The target is a cytochrome P450 from Gryllus longicercus.

Target sequence: MLTFLLAGFDTSAITLQCALYFLAKNPLVQEKALRELQNIFDAAGSTAVTPDTLQRMQYVEMIVYETLRMRPPVFLYIKKAGVDTPLVSSDLVVPAGASVIVSPRTVHMDPKLYPDPHVLDPERFSPENSAKRHPLAFIPFGAGKRACPVMY

Starting minibinder sequence: ERQFVIIIQRGENEVIALLVRLSDDKKELTVTRYEPDGKVTRYTATIDPKDATMEAIFDIIIELLNQ

All structures and changes in binding described here are computational predictions, and none has been checked by experiment.

## Mutant 1: G11D and Y34W

In silico, G11D with Y34W is predicted to lower affinity for the target. In the starting binder, G11 on strand 1 only grazes target H134, while Y34 on strand 3 rests against target L92. The mutant cannot be placed reliably on the target, so there are no new contacts to show whether the added charge or the larger ring is responsible. Neither mutation is kept.

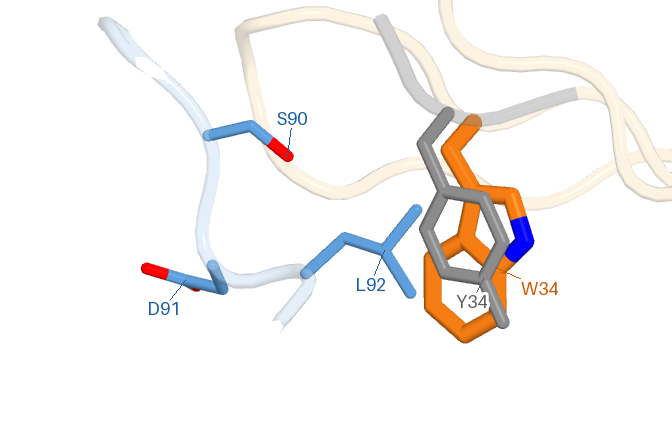
Y34W beside target S90, D91 and L92, with the old side chain in gray, the new one in orange and target residues in blue. The close-ups each come from a single predicted structure, whose polar contacts are dashed; the text follows the consensus of the predictions, so the two can differ.

## Mutant 2: F58L

The F58L variant is expected to bind much more strongly than the starting design. On the binder's helix, F58 lies against target L76, I101 and S103. Leucine keeps S103 and trades the other two for target F75, while binder M54 gains target F75 and L76, and binder I6 gains target I101. A smaller hydrophobic side chain may let its neighbours settle closer to this patch. F58L is carried forward.

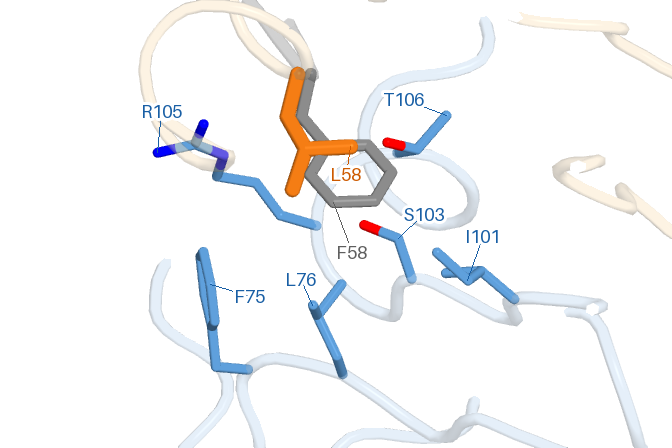
F58L among target F75, L76, I101 and S103.

## Mutant 3: V5A and N66Q

The V5A/N66Q variant is predicted to bind less avidly than the best design so far. V5, on strand 1, forms backbone hydrogen bonds with target S99 and I101 and sets its side chain against target L92 and V94. Alanine preserves the backbone pairing but loses both hydrophobic contacts, and binder Y34 loses target D91.

At the end of the helix, Q66 does what N66 does, hydrogen bonding to the backbone of target M109 and touching P111. The lost packing at position 5 is therefore the likelier cause. Both mutations are dropped.

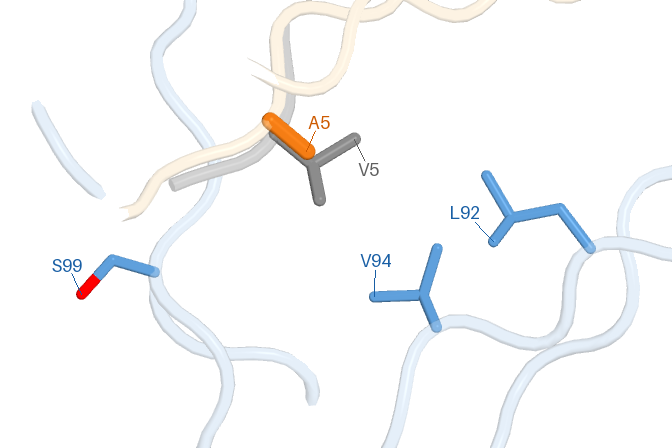
V5A near target L92, V94 and S99.

## Mutant 4: V5F and N66Q

In silico, V5F with N66Q is predicted to raise affinity. Phenylalanine retains valine's contacts and extends to target P95 and A98, while Q66 again matches the contacts of N66. The gain comes despite binder I6 losing target I101, and binder I7 losing both target V100 and its backbone hydrogen bond to I101.

This mutant differs from the previous one only at position 5, so phenylalanine is favored over alanine, probably because it covers more nonpolar surface. Both mutations are carried forward, although the effect of N66Q alone is unknown.

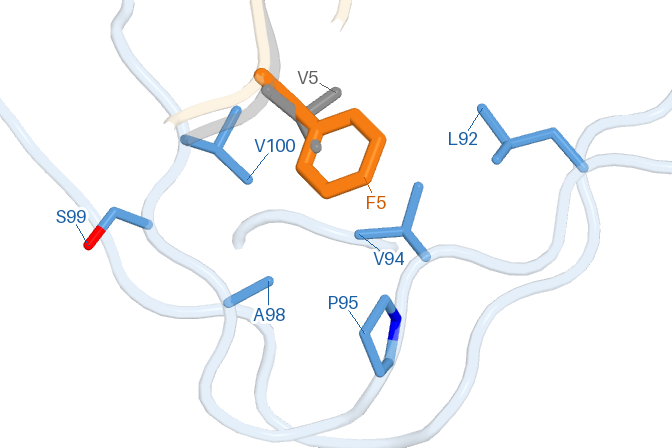
V5F beside target L92, V94, P95 and A98.

## Mutant 5: I8Y and R10Y

The I8Y/R10Y variant is expected to show stronger binding than the best design so far. On strand 1, I8 touches target V107 and D110. Y8 adds target T106 and L113 and a hydrogen bond to D110, illustrating how tyrosine can suit a partly nonpolar, partly charged surface.

Y10 stays against target K112 and L113 but gives up arginine's salt bridge to D110. Binder R33 now pairs with D110 instead, binder E35 packs against K112, and binder I7 regains target V100. Binder Q9 loses target L136, and binder E55 loses a backbone hydrogen bond to target R105. Neither tyrosine can be credited alone, and both are kept.

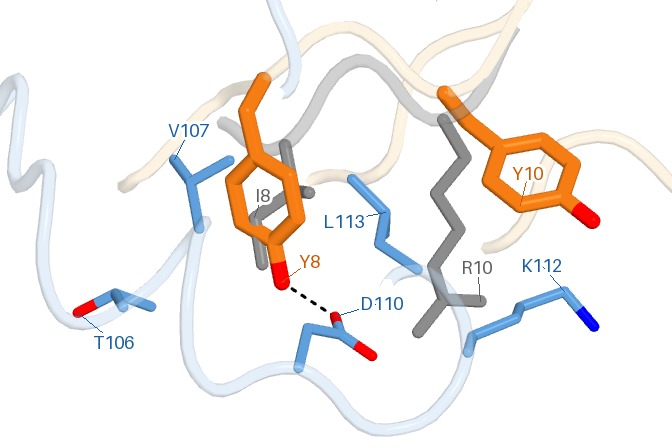
I8Y and R10Y with target T106, V107, D110, K112 and L113.

## Mutant 6: E35D and A56G

The E35D/A56G variant is predicted to bind more avidly than the best design so far. E35, on strand 3, packs against target K112 and forms a salt bridge with it, whereas the shorter aspartate only brushes target S89 and K112. Helix position 56 has no lasting target contact as either alanine or glycine. The contacts do not explain the gain. Both mutations are carried forward.

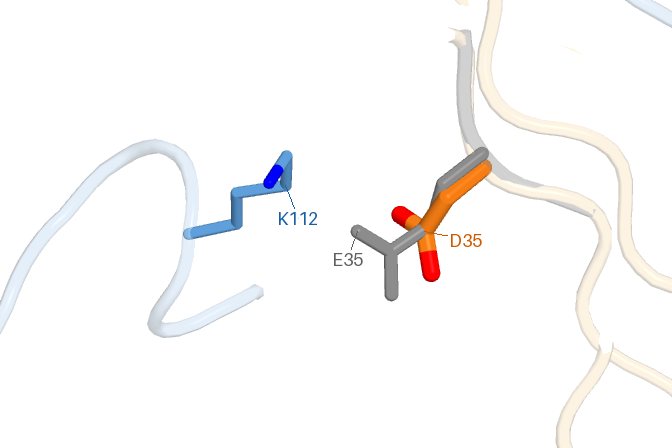
E35D next to target K112.

## Mutant 7: F5E and E55Y

In silico, F5E with E55Y sharply lowers the predicted affinity. Binder F5 covers target L92, V94, P95 and A98, and E55 on the helix touches target F75. No dependable bound structure emerges for the mutant. Placing a carboxylate on the nonpolar patch under F5 is a plausible cause, since burying a charge is costly, but E55Y may contribute. Both are discarded.

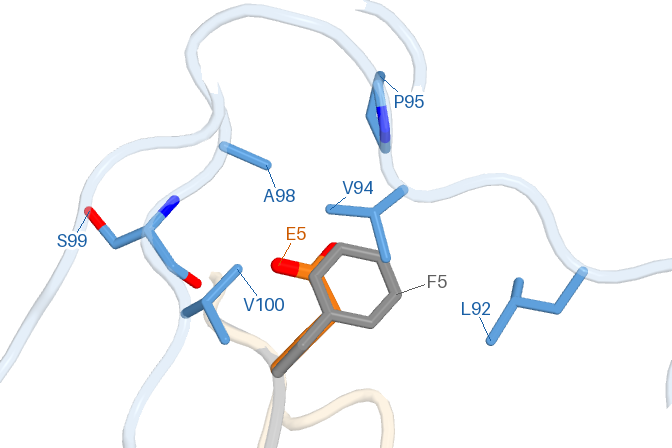
F5E with target L92, V94, P95 and A98.

## Mutant 8: G11N and V15L

The G11N/V15L variant is expected to bind on par with the best design so far. V15, on strand 2, contacts target L87, V88 and P149 and makes a backbone hydrogen bond to S89; leucine retains only P149. Binder N11, like glycine, hardly reaches target H134, but neighbouring binder E12 gains a hydrogen bond to it. The losses and the gain may offset each other. Neither mutation is adopted.

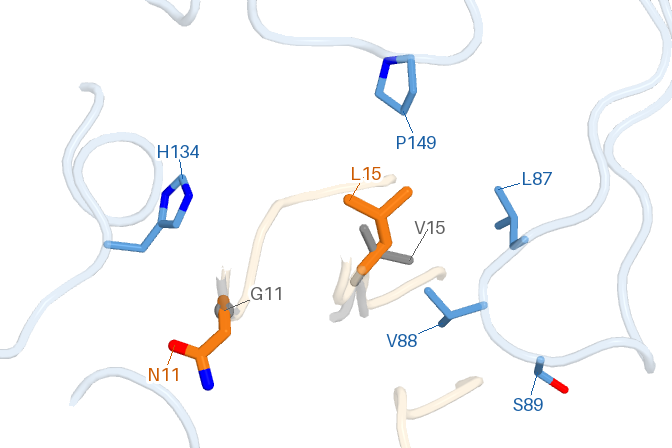
V15L and G11N with target L87, V88, S89, H134 and P149.

## Mutant 9: V15F

The V15F variant is predicted to bind about as well as the best design so far. Phenylalanine keeps the backbone hydrogen bond to target S89 and the contact with P149, but loses L87 and V88. As this is the only mutation, it suggests that those lost contacts are dispensable or that the larger ring makes up for them. V15 stays.

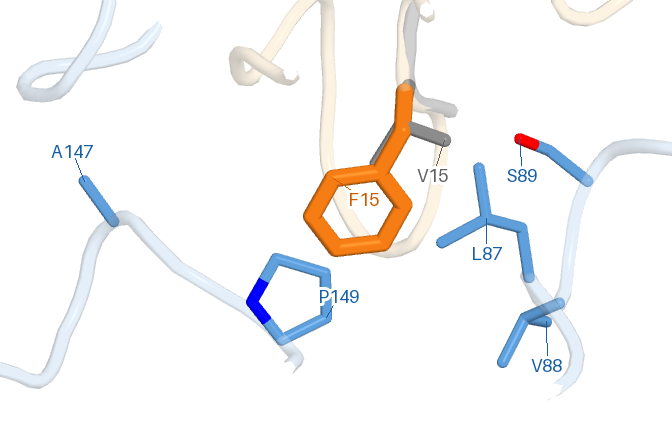
V15F near target L87, V88, S89 and P149.

## Mutant 10: F5Y and E12Q

In silico, F5Y with E12Q leaves the predicted affinity about the same. Tyrosine reproduces the packing and backbone pairing of F5, which suggests that either ring suits this patch. In a binder loop, Q12 skims target H134 just as E12 does. Binder Y10 and D35 gain a hydrogen bond and a salt bridge, respectively, to target K112, while binder V15 loses target L87. The best design so far is unchanged.

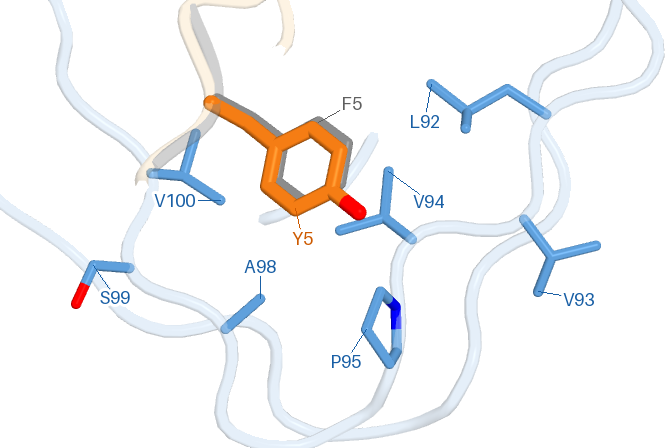
F5Y beside target L92, V94, P95 and A98.

## Mutant 11: F4L and I62L

The F4L/I62L variant is expected to show much weaker binding than the best design so far. F4, on strand 1, lies against target S99 and I101, and I62, on the helix, against target R105, T106 and M109. Both replacements are hydrophobic, yet the mutant has no reliable placement on the target. Side-chain shape may matter at one or both sites, but their effects cannot be separated. Neither mutation is kept.

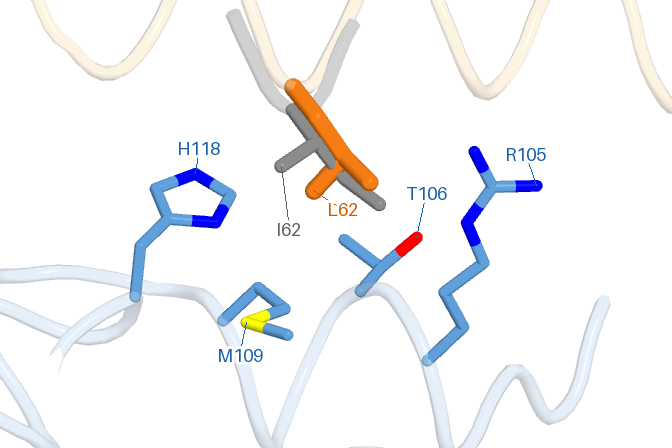
I62L with target R105, T106, M109 and H118.

## Mutant 12: F5N

The F5N variant is predicted to bind far less avidly than the best design so far. Asparagine maintains the backbone pairing with target S99 and I101 and even adds a hydrogen bond to the S99 backbone. However, all packing against target L92, V94, P95 and A98 disappears, and binder V15 loses target L87. An extra hydrogen bond apparently cannot replace hydrophobic coverage here. F5 stays.

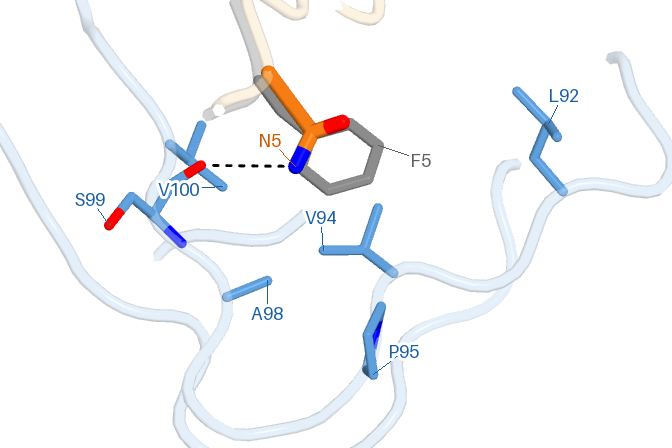
F5N near target L92, V94, P95, A98 and S99.

## Mutant 13: R33M and L65N

In silico, R33M with L65N is predicted to lower affinity greatly. R33, on strand 3, forms a salt bridge with target D110, whereas the uncharged methionine finds no steady partner. On the helix, L65 lightly touches target T106 and P111, and N65 hydrogen bonds to D110 instead. That neutral bond may be a poor substitute for a charge pair, though losing leucine could also disturb the binder's own packing. Both mutations are dropped.

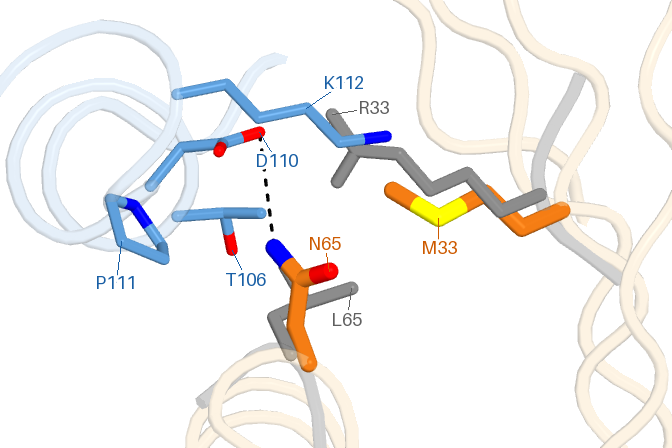
L65N and R33M with target T106, D110, P111 and K112.

## Mutant 14: V15I and L58F

The V15I/L58F variant is expected to bind more weakly than the best design so far. Of valine's target partners, I15 retains only P149. Restoring F58 trades target F75 for L76 and I101, and binder M54 loses I101, although binder D35 gains a salt bridge to target K112. Since position 15 tolerates other hydrophobic residues and F58L alone is favorable, the reversal at 58 is the likelier cause. Neither mutation is kept.

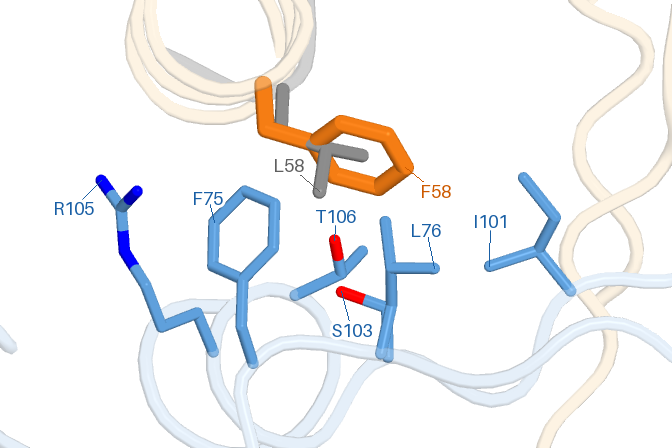
L58F among target F75, L76, I101 and S103.

## Mutant 15: D35A

The D35A variant is predicted to bind much less avidly than the best design so far. Direct contact is marginal either way, with aspartate brushing target S89 and K112 and alanine brushing S89 and S90. The notable change is nearby, where binder R33 loses its salt bridge to target D110. An acidic side chain at 35 may help hold that arginine in place. D35 stays.

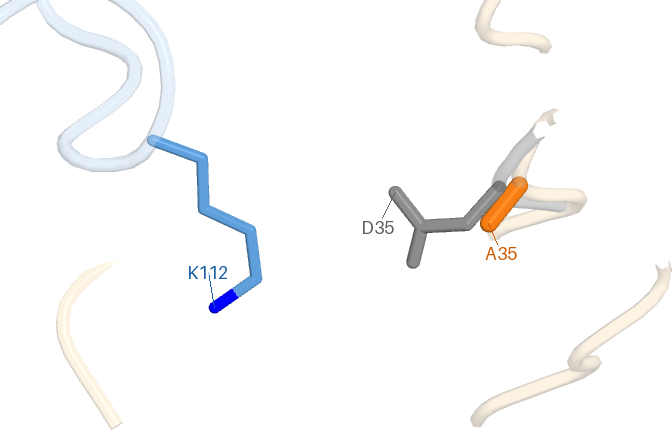
D35A next to target K112.

## Mutant 16: F4D and I7V

In silico, F4D with I7V lowers the predicted affinity. Binder D4 still touches target I101 but loses the ring's contact with S99. Further along strand 1, I7 meets target V100, C148 and V150, whereas the shorter valine meets L87 and C148. Binder I6 and L58 pick up target I101 and L76, respectively, but this seems not to repay the hydrophobic bulk removed at one or both sites. The pair is discarded.

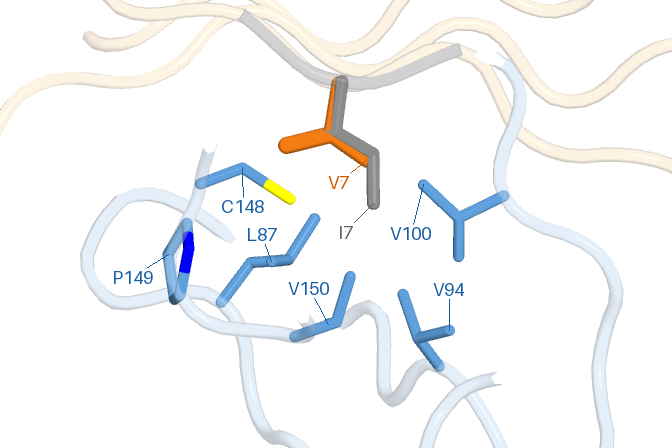
I7V near target L87, V100, C148 and V150.

## Mutant 17: Q9N and I16L

The Q9N/I16L variant is expected to show far weaker binding than the best design so far. On strand 1, position 9 shifts from target H134 to L136 and P149. On strand 2, I16 grazes target D110 and K112, and L16 only D110. Elsewhere, binder L58 loses target S103, and binder R33 comes close to the like-charged target K112. That repulsion may hurt despite a new salt bridge from binder D35 to K112, but the contacts do not single out either mutation. Both are dropped.

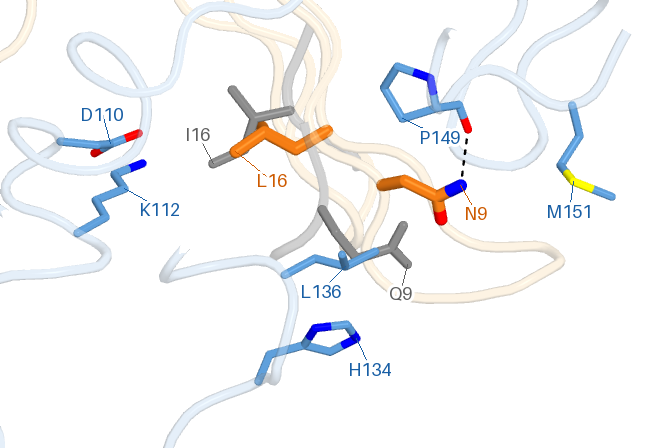
Q9N and I16L with target D110, K112, H134, L136 and P149.

## The final design and what the target favors

The best design overall is mutant 6, which carries V5F, I8Y, R10Y, E35D, A56G, F58L and N66Q and is predicted to bind far more strongly than the start.

Final sequence: ERQFFIIYQYGENEVIALLVRLSDDKKELTVTRYDPDGKVTRYTATIDPKDATMEGILDIIIELLQQ

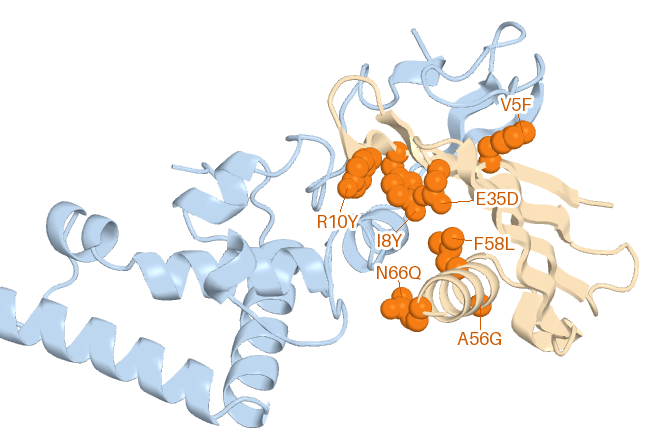
The final complex, with the target in pale blue, the binder in pale orange and side chains that differ from the start as orange spheres.

The predictions favor a binder whose first strand pairs with the backbone of target S99 and I101 and presents large side chains. Position 5 does best with phenylalanine or tyrosine over target L92, V94, P95 and A98. Binder F4 and I7 extend the hydrophobic contact, and tyrosines at 8 and 10, favored as a pair, cover the target surface around D110 and L113. Position 15 accepts several hydrophobic residues.

On the binder's helix, leucine is preferred to phenylalanine at 58, with I62 against target R105, T106 and M109, and D59 forming a salt bridge to R105. On strand 3, the models favor R33 paired with target D110 and an aspartate at 35, despite its slight direct contact.

The predictions argue against tiny, polar aliphatic or charged residues at binder position 5, and against changes that break the R33 salt bridge. Even conservative pairs such as F4L/I62L and Q9N/I16L are best avoided, since both are expected to weaken binding greatly.